User: What is the starting design, and how does it sit on its target?
The target, a bacterial orphan protein or one domain of it: MRGLLSLLLLVCCCGQLAAHEMKTALSKVLFNSRTGNIEVMHRFYVHDAEHGVKQLFDKNADLLNKQQTQQLFNQYVAEHFRISSLSGDAIPLTLLGGQLDGRFYWVYQEAPIVPELQGLTIQHSSLQQLWPAQVNTVNIEGRGEIRTLSFDNKTTSLQLSFQP
The starting design, a 77-residue minibinder: MAKASVSITPEQKGQAYFAARKFVEYLDKRLEEQGEPEVEYSFKIQDGKVTLFTDDGTEVDEDDAEAFEEYIRKFLQ

The predicted pose of the binder on its target:
Amino acid sequence: MRGLLSLLLLVCCCGQLAAHEMKTALSKVLFNSRTGNIEVMHRFYVHDAEHGVKQLFDKNADLLNKQQTQQLFNQYVAEHFRISSLSGDAIPLTLLGGQLDGRFYWVYQEAPIVPELQGLTIQHSSLQQLWPAQVNTVNIEGRGEIRTLSFDNKTTSLQLSFQP
Amino acid sequence: MAKASVSITPEQKGQAYFAARKFVEYLDKRLEEQGEPEVEYSFKIQDGKVTLFTDDGTEVDEDDAEAFEEYIRKFLQ
Repeated sequence: MRGLLSLLLLVCCCGQLAAHEMKTALSKVLFNSRTGNIEVMHRFYVHDAEHGVKQLFDKNADLLNKQQTQQLFNQYVAEHFRISSLSGDAIPLTLLGGQLDGRFYWVYQEAPIVPELQGLTIQHSSLQQLWPAQVNTVNIEGRGEIRTLSFDNKTTSLQLSFQP
Repeated sequence: MAKASVSITPEQKGQAYFAARKFVEYLDKRLEEQGEPEVEYSFKIQDGKVTLFTDDGTEVDEDDAEAFEEYIRKFLQ
């Protein structure tokens, strides 16, 4: 009985920890000289994206089966992720769409590479209005070493200067 | 013939992006298994198409171009 009970408790604890630690997103901002674009790729947990749409827009949201739910989430992310130059000039991103990938949901955006860009100001507040524990991590690639910015509930905007 | 390009609708851009990235990952792994890769692959979505291309401008191998097109079309169905 003890061994079976211990195994059951272990499984329950792992499940709760995994659910407690979801509230994360990973994004890549890639300066792709081959395409001439800044390419933006956001990865969210399906569970978080669906709950977000349910609370913000449509309590009948179903990310797996309803294209409207996916479109609502894609647009929401596009409105809560912004990049600009260090001088504050907006870099308008085009929303390409999204795609389910197992327990993850991807959202894609792009813009032409801006000539002589010296750095970025980035805002990434997706889902933070709902969950203070949401952490949005952004990796910037294609301008030297990979750089990482982390957005938590107290972080409105972060800047990154490119090396000369 | 095979041009390593597939026409897509605006609604298919996310799906096409995901699929093309998966195909490039497959090519990268195959090239690593064959030794030092001299060519790297990329893709782009432009003018209603998803296109596979090389980093130095050389033509994509015909078999790989056909495989890319078939993979993308099957994914989009």

Model: Its first helix lies across the target's strands. Binder Lys13 packs on target Leu96, and binder Gly14 hydrogen-bonds to that leucine, backbone to backbone. Binder Tyr17 hydrogen-bonds to target Glu39 and rests on Met41, Leu96 and Tyr108, while binder Phe18 covers target Gln99, Asp101, Trp106 and Tyr108. The binder's strands meet a target loop at Arg34 and Thr35. All structures and outcomes here are model predictions, untested by experiment.

User: Does the binder's K13Q variant lose predicted affinity?

Model: No, it gains predicted affinity and becomes the running best. Gln13 packs on target Leu96 just as lysine does. A neutral side chain may suit that hydrophobic neighbor, but the contacts don't explain the gain.

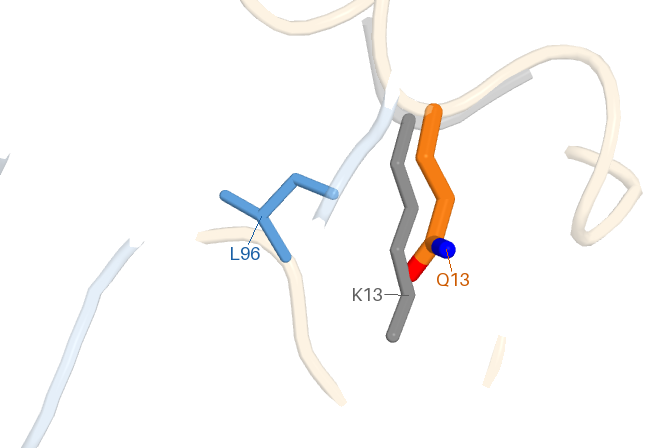
K13Q beside target Leu96, with the old side chain gray, the new one orange and target residues blue. Throughout, dashed lines are the polar contacts of just the one model drawn; the text counts only contacts that most of the models share.

User: State how adding Y17F alters the modelled interaction.

Model: It is greatly diminished, so the change is dropped. Phe17 keeps tyrosine's packing on target Met41, Leu96 and Tyr108 and adds Glu39, while binder Phe53 loses target Thr35. The tyrosine's initial hydrogen bond is already absent from the running best, so the cause of so large a fall is unclear.

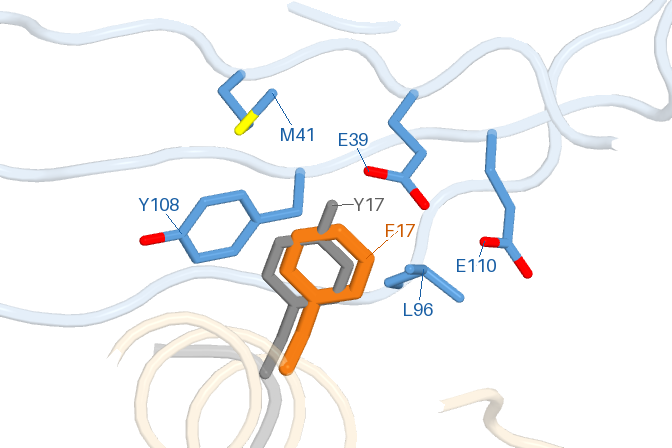
Y17F with target Glu39, Met41, Leu96, Tyr108 and Glu110.

User: With Y17F and S42D together, would you expect a stronger or weaker binder?

Model: Stronger, by prediction, and both join K13Q in the running best. On the binder's second strand, Ser42 only packs on target Arg34, whereas Asp42 adds a salt bridge to it and a hydrogen bond to target Asn32. Phe17 packs as in the previous design, and binder Arg21 leaves target Met41. Since Y17F alone fares badly, the gain points to Asp42, whose carboxylate complements the positive arginine.

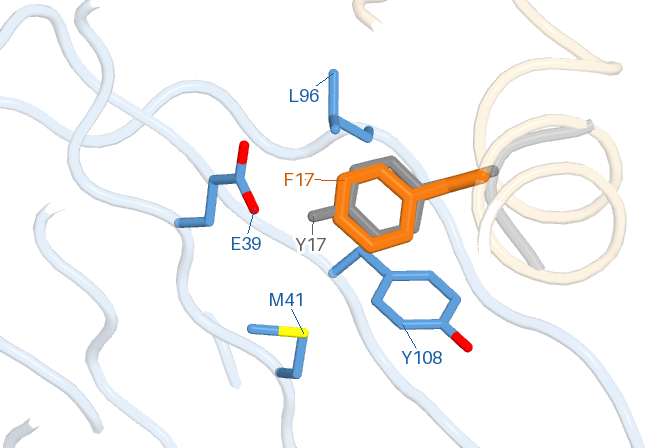
Y17F with target Glu39, Met41, Leu96 and Tyr108.

User: Is F17W with F18K predicted to bind less well than the running best?

Model: Yes, far weaker binding is predicted, and no reliable pose emerges. Both phenylalanines pack around target Tyr108 in the running best. Tryptophan may be too bulky, and lysine trades a flat ring for a flexible, charged chain, but their effects can't be separated.

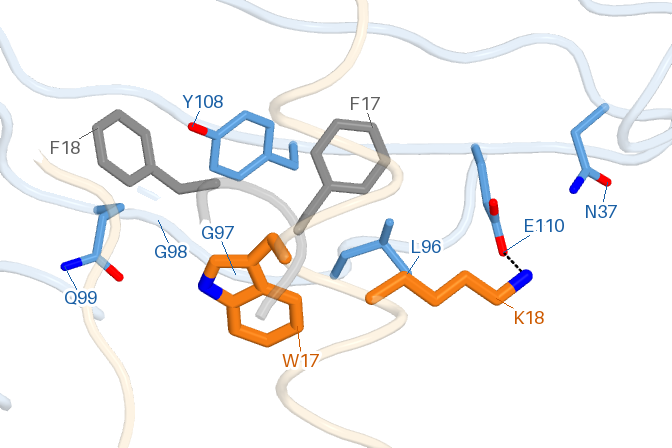
F17W and F18K with target Leu96, Gly97, Gly98, Gln99 and Tyr108.

User: Classify the predicted effect of F17I with F43T on binding.

Model: Decreased. Ile17 keeps only target Tyr108, giving up Glu39, Met41 and Leu96, while binder position 43 grazes target Thr35 either way. The shorter, branched isoleucine probably can't span the patch as a ring does, though F43T may contribute.

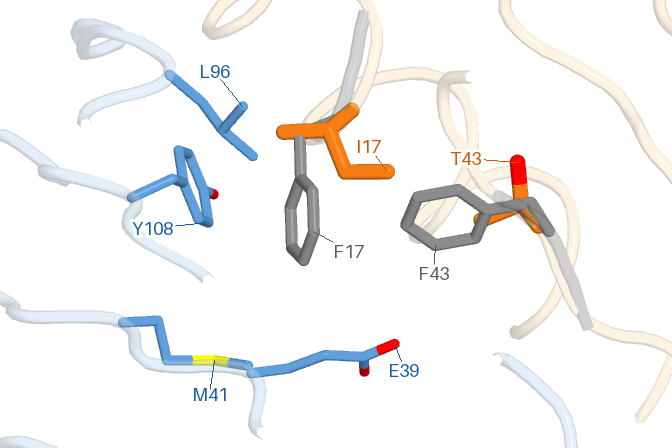
F17I and F43T, with target Glu39, Met41, Leu96 and Tyr108.

User: Could you check whether F17A with D55E gives the target a stronger predicted partner?

Model: No, a much weaker one, whose placement is uncertain. Alanine removes the ring lying on target Met41, Leu96 and Tyr108, and glutamate lengthens a binder loop residue resting on target Arg34. The missing ring is a plausible cause, but it isn't isolated.

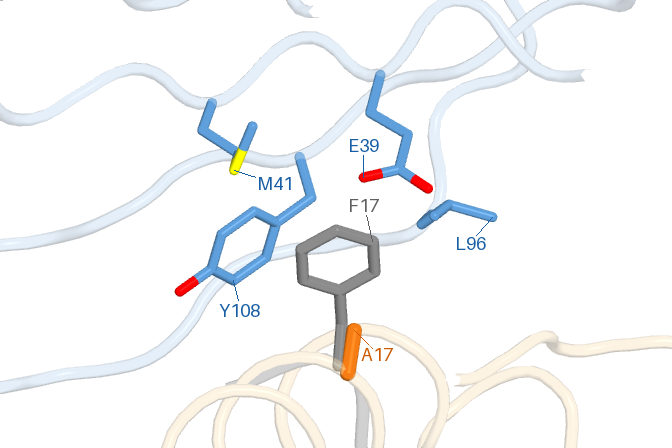
F17A laid onto the earlier design's pose, with target Glu39, Met41, Leu96 and Tyr108.

User: Does Q15Y cost affinity in the model?

Model: Yes, a great deal of predicted affinity is lost, along with any dependable pose. Gln15, on the first helix, only brushes target Gly98 and Gln99. A large ring may not fit there, so light contact needn't mean spare room.

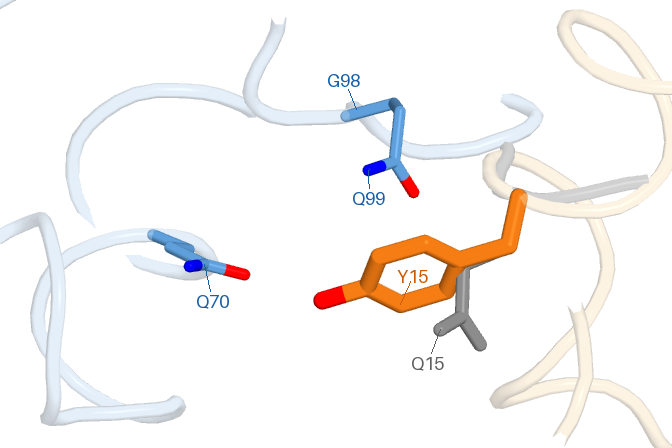
Q15Y laid onto the earlier design's pose, with target Gln70, Gly98 and Gln99.

User: How does G14Y with F75N alter the computed interaction?

Model: It is sharply diminished, with no convincing arrangement of the chains. Binder Gly14 comes close enough to bond with target Leu96's backbone, and tyrosine would likely obstruct that approach. F75N also removes a second-helix ring from target Gln99, so either change could matter.

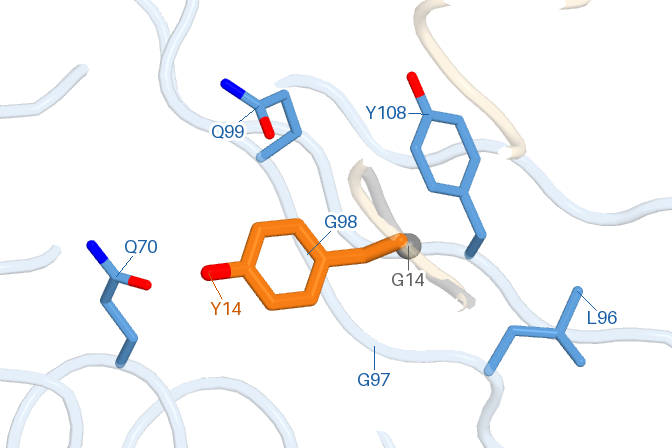
G14Y laid onto the earlier design's pose, with target Leu96, Gly97, Gly98, Gln99 and Tyr108.

User: Would you call F18S with I45N a stronger or weaker predicted binder?

Model: Much weaker. Ser18 still touches target Gln99 and Tyr108, even hydrogen-bonding to the latter, but loses Asp101 and Trp106. Binder Asn45 skims target Glu110, as isoleucine does, and also Leu96. Binder Lys22 gains a salt bridge with target Asp101, while binder Arg21 nears the like-charged target Arg34. The new polar bonds apparently can't replace aromatic packing, although I45N may share the blame.

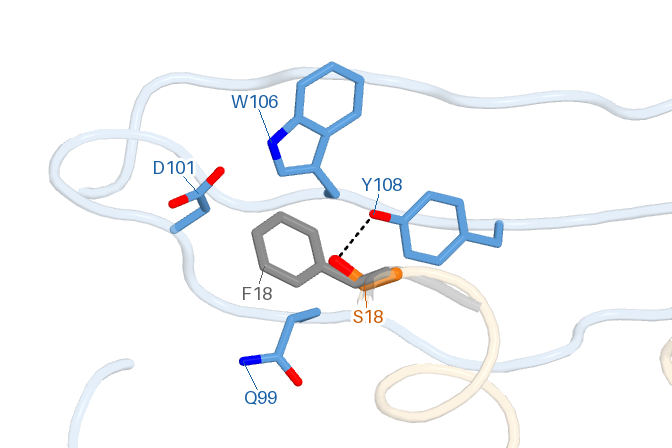
F18S with target Gln99, Asp101, Trp106 and Tyr108.

User: Should one expect poorer binding from K29A with D42S?

Model: Yes, far poorer binding is expected. Binder position 29 has no lasting target contact either way. Ser42 still packs on target Arg34 but loses that salt bridge and the hydrogen bond to Asn32. Binder Arg21 also loses a salt bridge with target Glu39, and a new backbone hydrogen bond from binder Tyr41 to target Arg34 doesn't compensate. This fits the earlier evidence for Asp42.

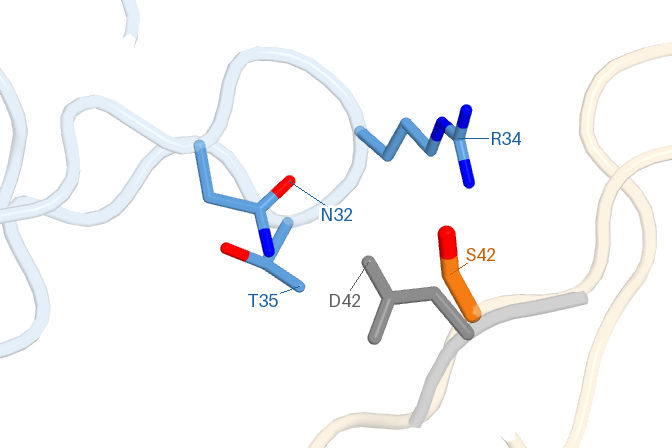
D42S with target Asn32, Arg34 and Thr35.

User: Is predicted binding increased, decreased or unchanged by Q15L with D42T?

Model: Greatly decreased, and the model can't place the binder with confidence. Threonine lacks the charge that pairs with target Arg34, and leucine puts a hydrophobic group beside target Gly98 and Gln99. Other changes at both positions also fare badly, so either could be responsible.

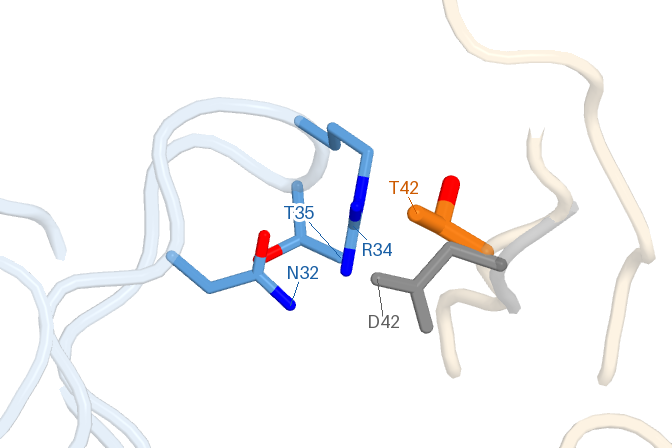
D42T laid onto the earlier design's pose, with target Asn32, Arg34 and Thr35.

User: Could you check whether E40L makes a stronger partner in the model?

Model: No, about an equivalent one, so the running best keeps Glu40. This binder loop position trades its salt bridge with target Arg34 for packing against it. Binder Tyr41 gains a backbone hydrogen bond to that arginine, and binder Asp42 touches target Thr35 but nears the negative Glu39. The bridge seems dispensable, perhaps because Asp42 still supplies a charge.

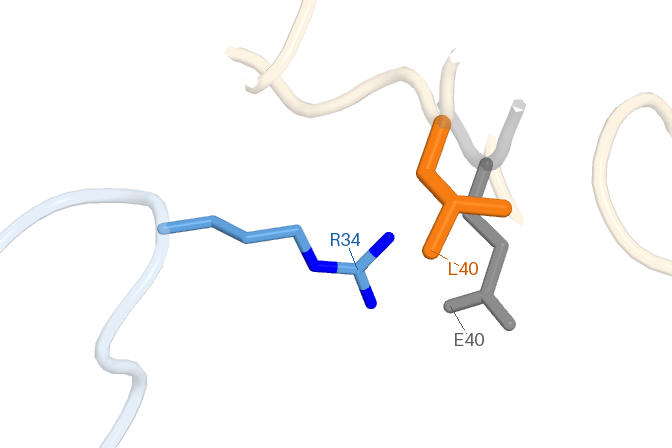
E40L with target Arg34.

User: Does the K22T variant lose predicted affinity?

Model: No, predicted affinity is roughly preserved, and the change isn't carried forward. Neither lysine nor threonine at this first-helix position holds a steady target contact, which probably explains the tolerance.

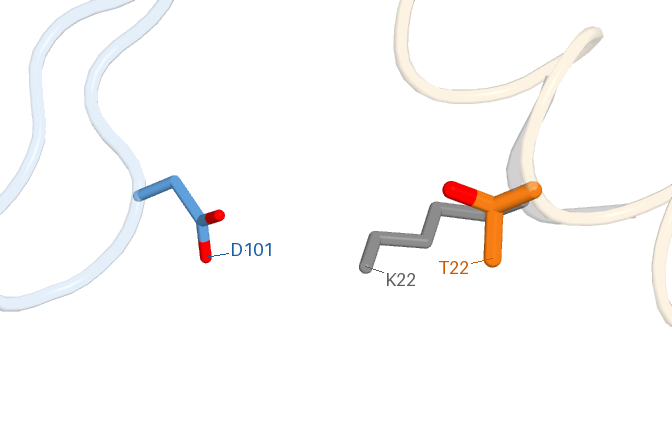
K22T with target Asp101.

User: State how G14F with E40D alters the modelled interaction.

Model: It is severely diminished, leaving no trustworthy pose. Aspartate keeps the charge facing target Arg34 with less reach, at a position that tolerates leucine. That makes Phe14 the likelier cause, crowding the backbone contact with target Leu96, though it isn't tried alone.

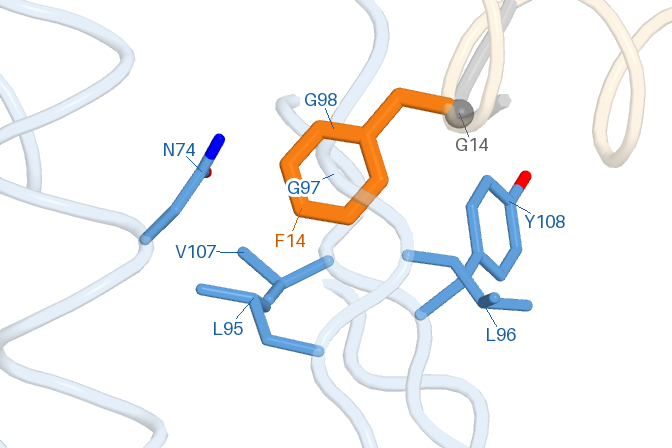
G14F laid onto the earlier design's pose, with target Leu95, Leu96, Gly97, Gly98 and Tyr108.

User: Would F17M with F53M be expected to bind more strongly or more weakly?

Model: Far more weakly, by prediction, with the binding geometry unresolved. The changes remove one ring from the target's Met41, Leu96 and Tyr108 patch and another from its Arg34 and Thr35. Methionine is hydrophobic but flexible, and may not replace a flat face at one or both sites.

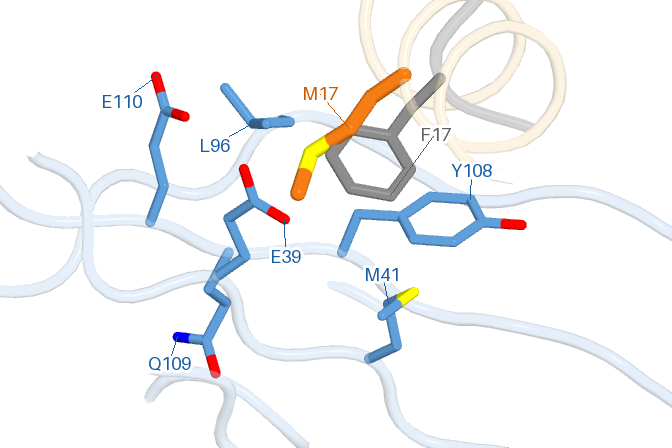
F17M with target Glu39, Met41, Leu96, Tyr108 and Glu110.

User: Is E40K with F53L predicted to bind less well?

Model: Yes, weaker binding is predicted. Lys40 packs on target Arg34 but replaces a salt bridge with like charges side by side. Leu53 loses target Thr35 and scarcely reaches Arg34, and binder Asp42 nears the negative target Glu39. Repulsion and lost packing may both contribute.

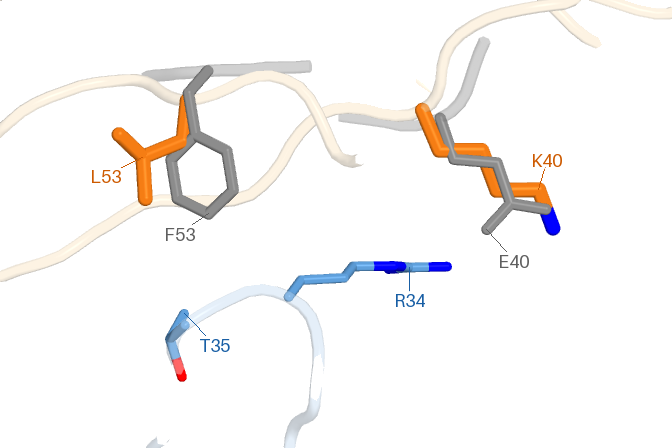
E40K and F53L with target Arg34 and Thr35.

User: Which design is best overall?

Model: The one carrying K13Q, Y17F and S42D, which is predicted to bind far better than the start, with a confidently modelled interface.
Its sequence: MAKASVSITPEQQGQAFFAARKFVEYLDKRLEEQGEPEVEYDFKIQDGKVTLFTDDGTEVDEDDAEAFEEYIRKFLQ

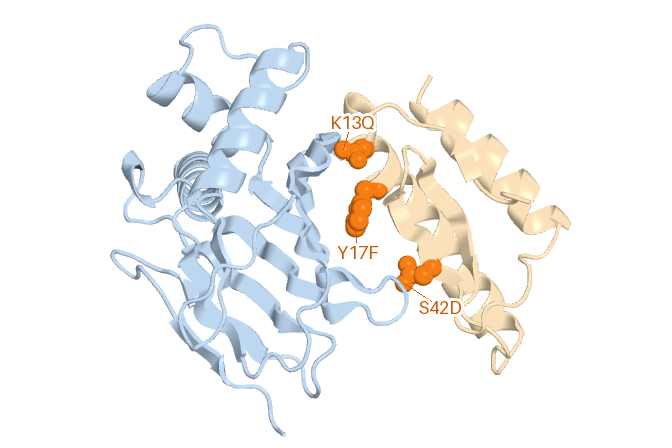
The whole final complex, with the target pale blue, the binder pale orange and side chains that differ from the start as orange spheres.

User: What does this target want from a binder?

Model: The predictions favor a helix against its strands, with glutamine over lysine at binder position 13, Gly14 close to target Leu96, and rings at 17 and 18 around target Tyr108. Phe17 succeeds only alongside Asp42, and isn't shown to beat tyrosine. At the target's Arg34 loop, they favor binder Asp42, which also reaches target Asn32, supported by binder Phe53. The best design also pairs binder Arg21 with target Glu39 and rests binder Phe75 on target Gln99.

Binder positions 22 and 40 tolerate threonine and leucine, respectively. The predictions argue against bulk at 14, replacing Gln15 with tyrosine or leucine, giving up the rings at 17, 18 or 53, removing the charge at 42, and placing a positive charge beside target Arg34. Most of those cautions come from paired changes, so each position's share remains uncertain.